Q: A methionine, with its long, flexible, oily side chain, sits on a strand of our target, an RNase H type-1 domain-containing protein from Gossypium.

The target sequence is: MSSKWLPPDRRAVKGNFDVAFYQHLKQCSSDVVIRNNLGLVMGSGVVLYSHVTDAFVAEALACNHAITFARDMGFRKVVVEGDSRTIIVKVQKGVLDRSAIGVYVKEIRIMALNFDYISFQHADRESNLVPHTIARMVSK

The starting minibinder is: DLKEKKKKLLKRLIKRFGKMRKMMMAAIKKYKKAKDDGDDKAVKNARVVLEMLRDLLSDLKDEVDAIDDDDEGARELAKKVKRAMNRIDELLD

This is the structural model for those sequences.
């Protein structure tokens, strides 16, 4: 169960992102799923990035993927949610520093201006608030 | 350059339609399976997704129509968006 959920709004969606970082290959993959206010999947996407040598950059790319995917689909009221605390907190607070991800934080916040409503949430996957059912999830 | 800006916009809209069409096809498949299975709740859920996609396609149609002039690419995209919208309308009739 998410810690916060928007009031029911037919046009509001939640975009969840996950990232897998493969340091030895200098690659990452970003998975995004868009769900409507009833939890129904509207769409999903995967992007592979090359030349990624920093785990925090991988997280920033995945967050950027989620907001870009939602924009490209035409959604205007979005909650972006991910398990990457560092990027989520920096985007929430608007920290525009010279860190490895600062450029992406700036890009994400500029893109956020194109939405009627957008917020960023950290997903607490370590919580026992909602039992996990791993029904037929196969990593390969 | 105005010509370059219009080219970038059209390319972005084509990409958006491709994603919407992929989601529409998946939603149509779920809708037909739910109807074949007699699963009324799944039919209702798939209808909601299709109606939202139809709304998004209508928004896309408006953006494509705003690319005025005789841009052949914009005209072809508008036709494809319209056919997708009609497909949803006929399915949910």
């Amino acid at each position: 169960m998410s810690s916060k959920w928007l009031p029911p709004d037919r046009r509001a969606v939640k975009g969840n992102f996950d990232v897998a970082f493969y340091q030895h290959l200098k690659q990452c993959s970003s998975d995004v799923v868009i769900r409507n206010n009833l939890g129904l999947v509207m769409g999903s996407g995967v992007v592979l990035y090359s030349h990624v040598t920093d785990a925090f950059v991988a997280e920033a790319l995945a967050c950027n993927h989620a907001i870009t995917f939602a924009r490209d689909m035409g959604f205007r009221k979005v909650v972006v949610e991910g398990d990457s605390r560092t990027i989520i907190v920096k985007v929430q607070k608007g920290v525009l520093d010279r860190s490895a991800i600062g450029v992406y934080v700036k890009e994400i916040r500029i893109m956020a201006l194109n939405f009627d409503y957008i917020s960023f949430q950290h997903a607490d996957r370590e919580s026992n608030l909602v039992p996990h059912t791993i029904a037929r999830m196969v990593s390969k | 350059d105005l010509k370059e800006k219009k080219k970038k916009l059209l390319k972005r809209l084509i990409k958006r339609f491709g994603k919407m069409r992929k989601m529409m096809m998946a939603a149509i498949k779920k809708y037909k399976k739910a109807k074949d299975d007699g699963d009324d709740k799944a039919v209702k859920n798939a209808r909601v997704v299709l109606e939202m996609l139809r709304d998004l396609l209508s928004d896309l149609k408006d953006e494509v129509d705003a690319i005025d002039d005789d841009d052949e690419g914009a005209r072809e995209l508008a036709k494809k968006v319209k056919r997708a919208m009609n497909r949803i309308d006929e399915l949910l009739d």

That methionine is the target's M42. What kind of evidence do we have on how the two proteins meet?

A: Every structure and outcome here is predicted, and none comes from a binding measurement. Each round edits the binder and compares the result with the current lead, the best design so far. At first that is the starting design, which has no reliable placement on the target.

Q: Rate M52F with D71S as positive, negative, or null for affinity.

A: Negative, by prediction. The binder gains an aromatic ring on helix 2 and loses a negative charge from a loop. Neither version docks convincingly, so no contacts explain the drop.

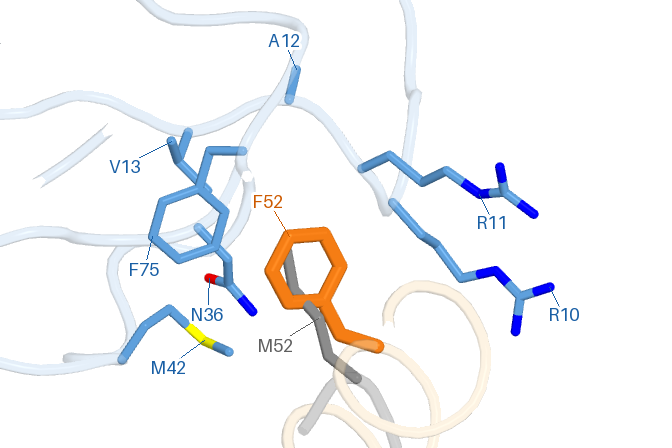
M52F is shown with the old side chain in gray, the new one in orange, and target residues, including N36, M42 and F75, in blue. These views use one predicted model apiece and draw its polar contacts as dashes; the text goes by what most predictions agree on, which may be fewer bonds.

Q: Might you tell me whether R16Y makes this a weaker or a stronger binder?

A: Weaker, as modelled. A charged side chain on helix 1 becomes a neutral aromatic one, and the binder's position stays uncertain.

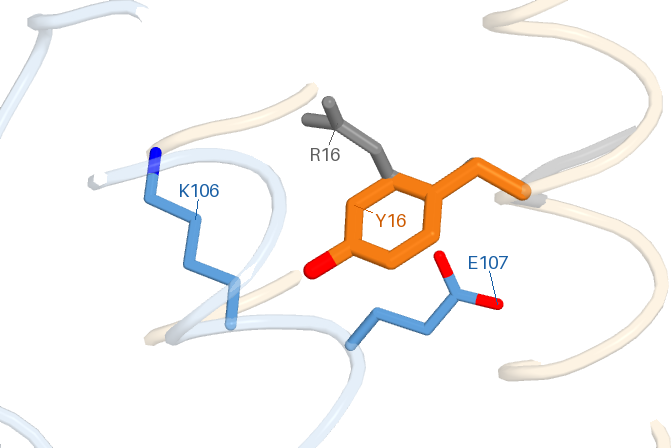
R16Y appears near target K106 and E107, with the old binder laid onto the new pose.

Q: Would K19H with N45W be considered affinity-maturing?

A: No, the pair is expected to erode affinity. It puts an imidazole on helix 1 and a bulky indole on helix 2, with no dependable contact for either.

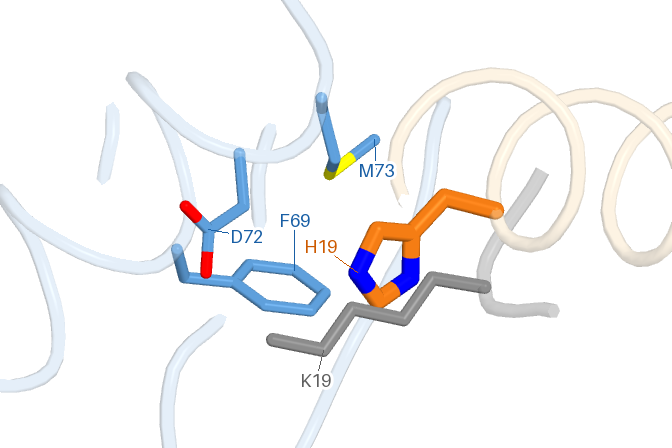
K19H is drawn with target F69, D72 and M73.

Q: How do K15M and D59N alter the way the binder recognises the target?

A: Predicted recognition worsens. Helix 1 loses a positive charge and helix 2 a negative one, and the binder still finds no clear seat.

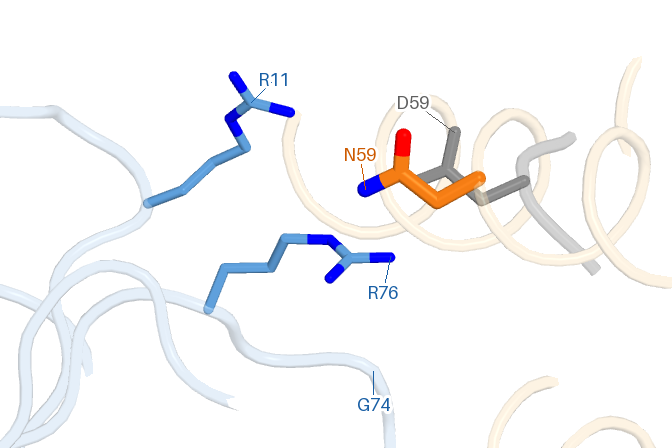
D59N is drawn with target R11, G74 and R76.

Q: Is N45M positive, negative, or null for affinity?

A: Negative, the prediction says. A small polar amide on helix 2 becomes a longer hydrophobic chain, which is not enough to define an interface.

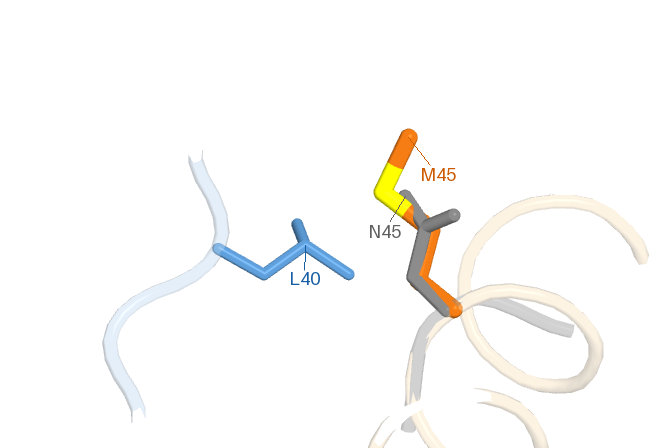
N45M is shown beside target L40.

Q: I wonder, does L56V leave the binder weaker or stronger?

A: It is computed to be weaker. Valine is shorter than leucine and less suited to helices, which might cost helix 2, but there are no trustworthy contacts to consult.

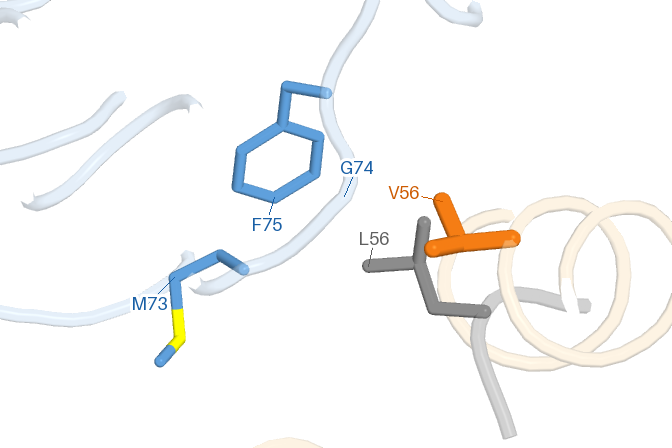
L56V is shown with target M73, G74 and F75.

Q: Would K19P, V49Y and L53I together mature affinity?

A: No, predicted affinity falls, and docking remains unresolved. Proline may disrupt helix 1, though its effect cannot be separated from the larger ring and altered branching on helix 2.

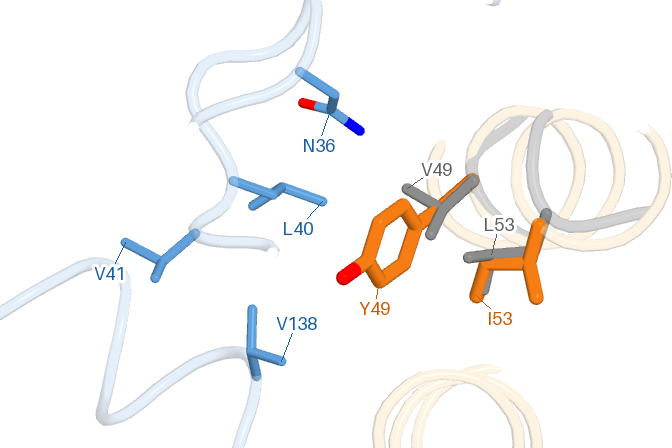
V49Y and L53I appear with target N36, L40, V41 and V138, with the old binder laid onto the new pose.

Q: What do K19W, N45T and D55W do to recognition?

A: Modelled recognition worsens. Tryptophan replaces a charged residue on each of helices 1 and 2, and threonine adds branching on helix 2. All that aromatic surface still yields no settled binding mode.

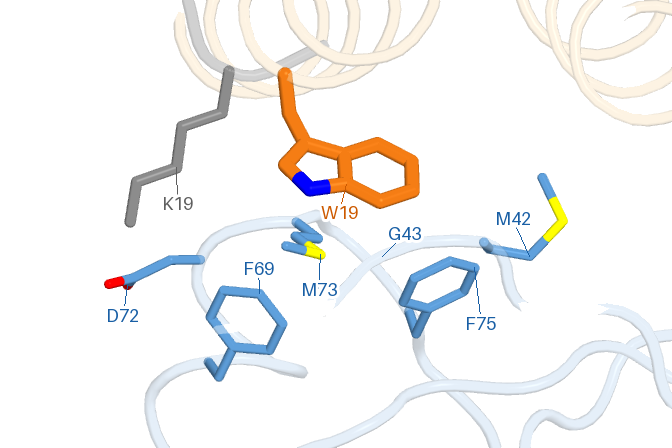
K19W is shown among target residues including M42, F69, D72 and M73.

Q: Rate D59R for affinity: positive, negative, or null?

A: Negative, as computed. It reverses a charge on helix 2, but with the placement uncertain, no particular repulsion can be blamed.

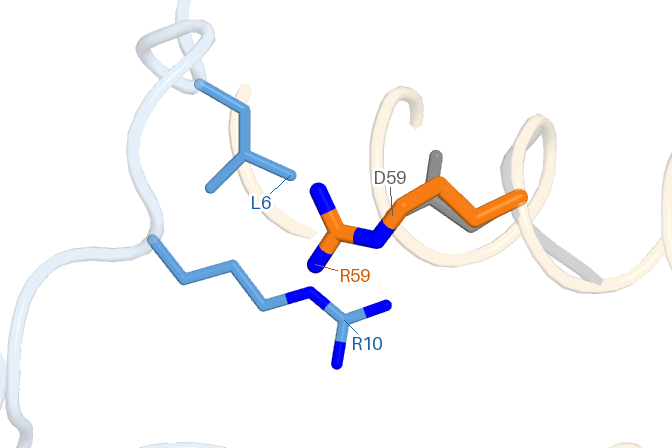
D59R appears near target L6 and R10, with the old binder laid onto the new pose.

Q: Could you tell me if L56V with D59W weakens or strengthens binding?

A: It is predicted to weaken it. Helix 2 has a leucine shortened and an acid replaced by a large ring, again without a credible interface. The starting design remains the current lead.

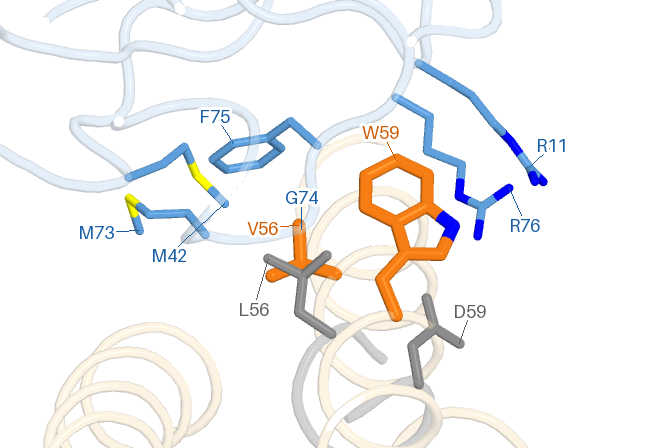
D59W and L56V are drawn with target residues including R11, M42 and F75.

Q: Would K19L with V48I count as affinity-maturing?

A: Yes, the pair matures predicted affinity, and the binder now has a defined position. On helix 1, L19 rests against target D72, while on helix 2, I48 meets the target's loop residues L38 and L40.

Isoleucine offers those leucines a little more hydrocarbon than valine, and leucine is a compact, helix-friendly nonpolar residue, unlike the histidine, proline and tryptophan tried at binder position 19. Either edit could be responsible, and both carry forward in the current lead.

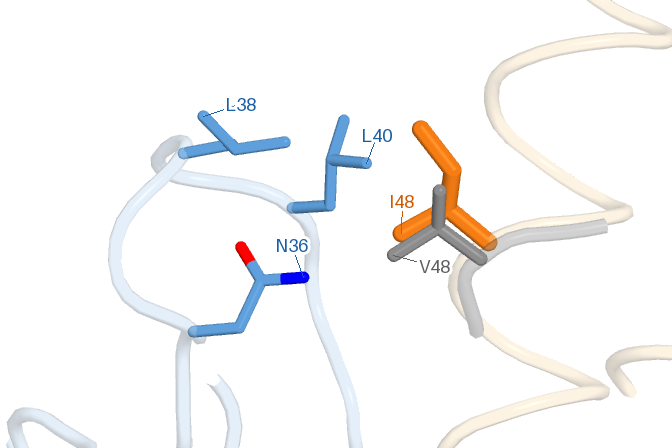
V48I is shown with target N36, L38 and L40.

Q: How do I48A, L56A and D59P alter recognition?

A: Predicted recognition worsens greatly, and the defined position is lost. In the current lead, I48 touches target L38 and L40, L56 lies against target F75, and D59 forms a salt bridge with target R11. The alanines probably strip away hydrophobic packing, while proline removes the charge and may distort helix 2. Their separate shares are unknown, and none is kept.

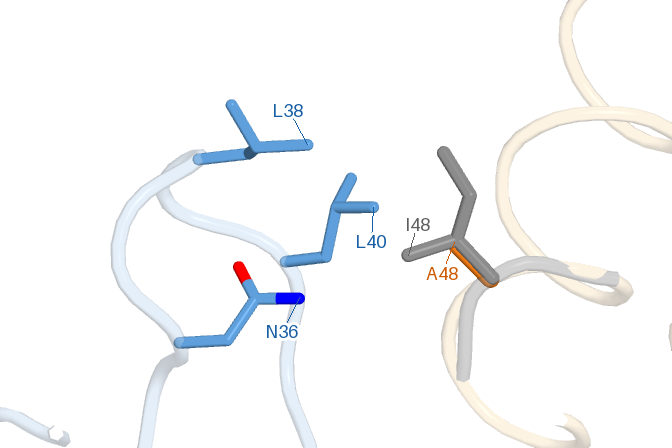
I48A appears with target N36, L38 and L40, with the variant laid onto the earlier design's pose.

Q: Rate R16Q as positive, negative, or null for affinity.

A: Strongly positive, by prediction. On helix 1, R16 lies across target D72, M73 and G74, whereas Q16 touches only D72. The binder's L19 also gains a contact with target F69.

A smaller, neutral side chain may let helix 1 settle better beside a target helix that carries its own positive charge at R71. Losing the charge is probably not the whole story, since bulky, neutral tyrosine fared worse here in the starting design. Q16 joins the current lead.

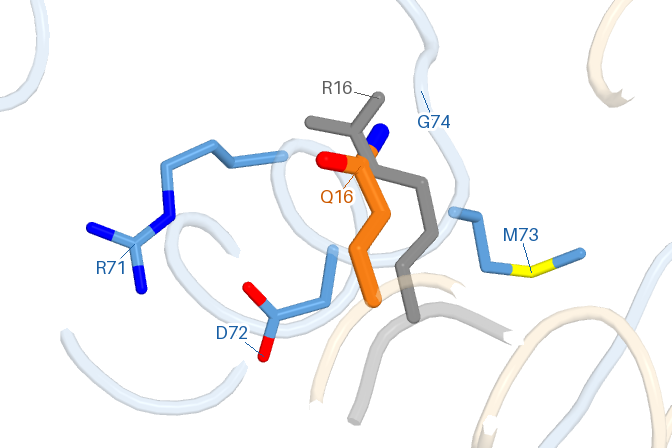
R16Q is drawn with target R71, D72, M73 and G74.

Q: Might you tell me whether M52F, now on its own, makes a weaker or a stronger binder?

A: A far weaker one, as modelled. On helix 2, M52 contacts target R10, N36 and M42. F52 keeps target N36 and M42, leaves R10, and reaches R11, V13 and F75. That broader reach does not explain the loss. Perhaps a rigid ring fits less easily than methionine among these particular binder neighbours. The current lead keeps M52.

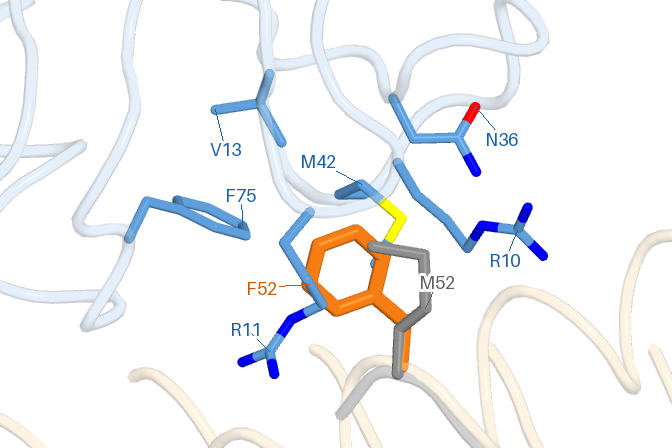
M52F is shown with target R10, R11, V13, N36, M42 and F75.

Q: Would M23Y with L53A be an affinity-maturing change?

A: No, it sharply erodes predicted affinity, and the binder docks differently. Beforehand, M23 on helix 1 touches target G43 and M73, and L53 on helix 2 touches target M42. Afterwards, Y23 meets target L113 and N114, and A53 meets target L113. Shrinking the leucine or adding a hydroxyl-bearing ring may spoil the original hydrophobic fit. Both edits are dropped.

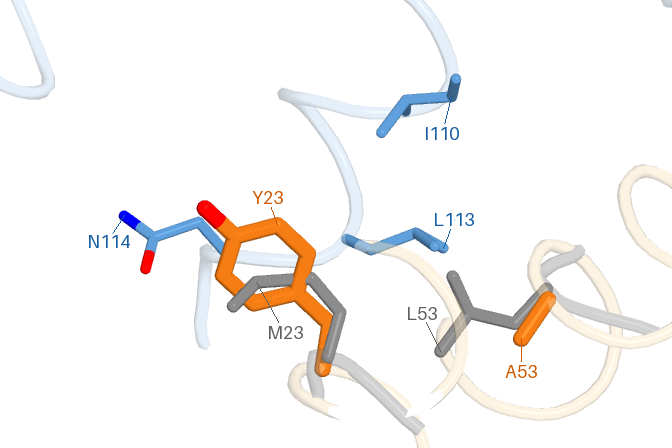
M23Y and L53A appear with target I110, L113 and N114, with the old binder laid onto the new pose.

Q: How does recognition change with M23F and N45D?

A: It improves in the prediction. F23 retains the methionine's contacts with target G43 and M73 and adds S44 and F69, so the nonpolar ring plausibly fills the space between the target's strand and helix. D45 leans on target L40, as N45 does. Elsewhere, binder E51 gains a salt bridge with target R10, and binder Q16 leaves target D72.

The ring is the more visible change, but neither edit is tested alone. Both enter the current lead.

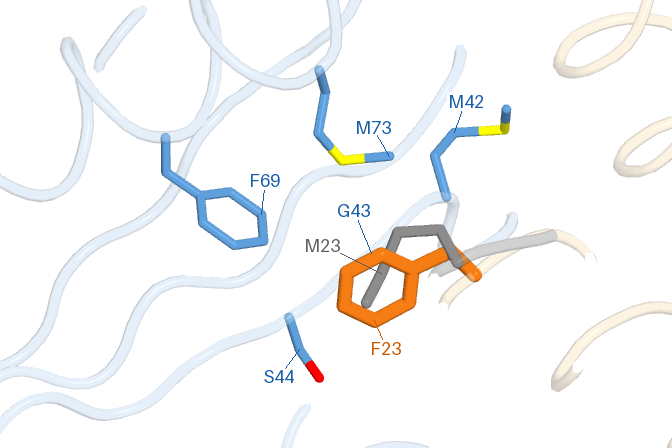
M23F is drawn with target M42, G43, S44, F69 and M73.

Q: Rate M20Q, M52F and L53F together: positive, negative, or null?

A: Positive for computed affinity. On helix 1, M20 only grazes target M73, while the amide of Q20 hydrogen-bonds to that residue's backbone. On helix 2, M52 touches target N36 and M42, and F52 extends this to R11, V13 and F75. F53 keeps the leucine's contact with target M42 and adds M73.

Binder Q16 also picks up target G74, while binder L19 loses target F69 and binder E51 loses its bridge to target R10. All three edits pass into the current lead. Since M52F alone was so costly, the surrounding edits may accommodate its ring, or their gains may simply outweigh its cost.

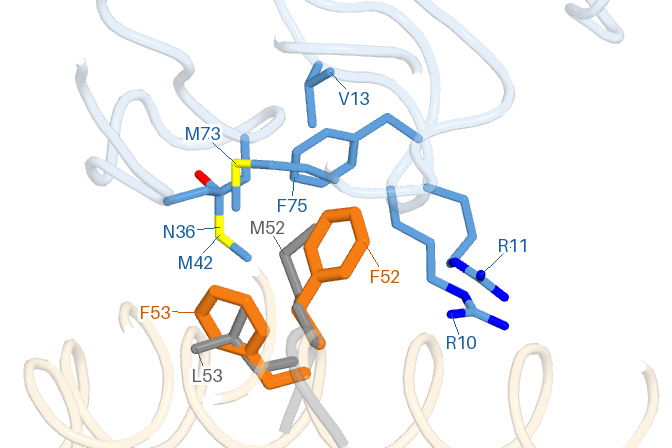
M52F and L53F are shown with target residues including V13, N36, M42, M73 and F75.

Q: I wonder whether F52N with L60T gives a weaker or a stronger binder.

A: Neither, just about equivalent as predicted. N52 hydrogen-bonds to target N36 and still touches M42, but gives up the ring's contacts with target R11, V13 and F75. Binder V49 also loses target M42. Position 60, further along helix 2, makes no lasting contact as either residue.

The hydrogen bond may offset the lost packing, which suggests the ring is dispensable. The current lead stays as it is.

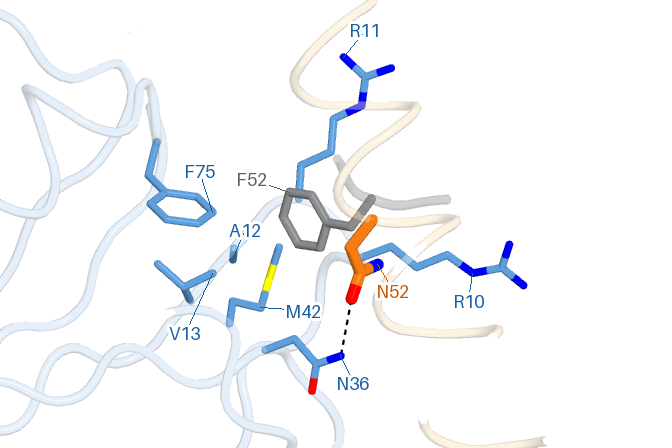
F52N is drawn with target residues including R11, V13, N36, M42 and F75.

Q: Would D45G with L56F be considered affinity-maturing?

A: No, predicted affinity stays roughly flat. On helix 2, G45 only brushes target L40, where D45 sits against it. F56 keeps the leucine's contact with target F75 and adds R11 and M42. Meanwhile, binder F52 trades target R11 for L38, binder I48 loses target L38, and binder V49 loses target M42. The packing seems to be redistributed without net benefit, and neither edit is kept.

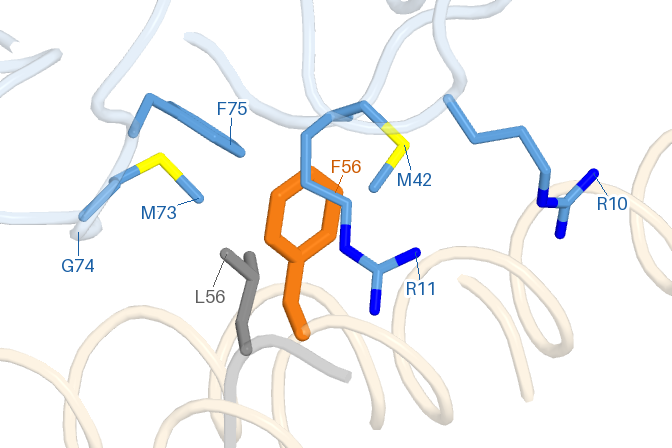
L56F is shown with target residues including R11, M42 and F75.

Q: Which design comes out best overall?

A: The one carrying R16Q, K19L, M20Q, M23F, N45D, V48I, M52F and L53F. It is predicted to bind far better than the start, with a confidently modelled interface.

Its sequence is: DLKEKKKKLLKRLIKQFGLQRKFMMAAIKKYKKAKDDGDDKAVKDARIVLEFFRDLLSDLKDEVDAIDDDDEGARELAKKVKRAMNRIDELLD

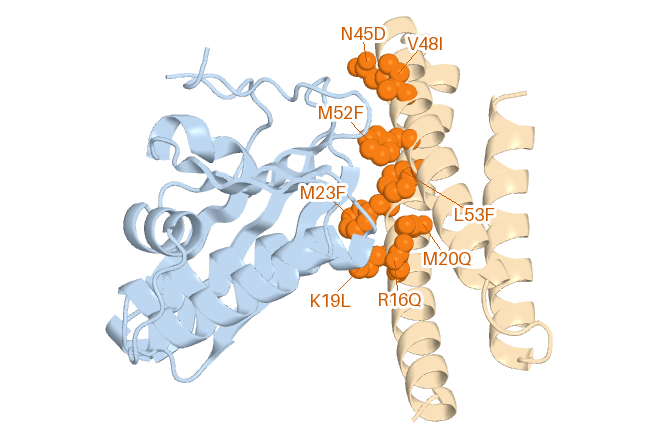
The whole final complex shows the target in pale blue and the binder in pale orange, with side chains that differ from the start as orange spheres.

Q: So what does this target want from a binder?

A: The predictions favor hydrophobic cover for the target patch around M42, M73, F69 and F75. From helix 1, L19 lies on target D72 and M73, and the F23 ring spans target G43, S44, F69 and M73. From helix 2, I48 meets target L38 and L40, V49 and F53 share target M42, and L56 covers target F75. Binder position 52 depends on context: phenylalanine hurts as a lone edit, and a later variant with asparagine does about as well as the final design.

Around that patch, they favor neutral glutamine at binder position 16, the clearest gain from a single edit, and the best design uses Q20 to bond to the backbone of target M73. Opposite charges line the rim, with binder K15, D55 and D59 pairing with target D72, R10 and R11 respectively, although binder R12 remains near the like charge of target R71.

They disfavor arginine or tyrosine at binder position 16, valine at 56 and a reversed charge at 59. On the evidence of combined edits, they also argue against prolines in these helices and against trimming the hydrophobic contacts to alanine. Extra bulk is favored only where its neighbours suit it, since touching more of the target does not by itself improve predicted binding.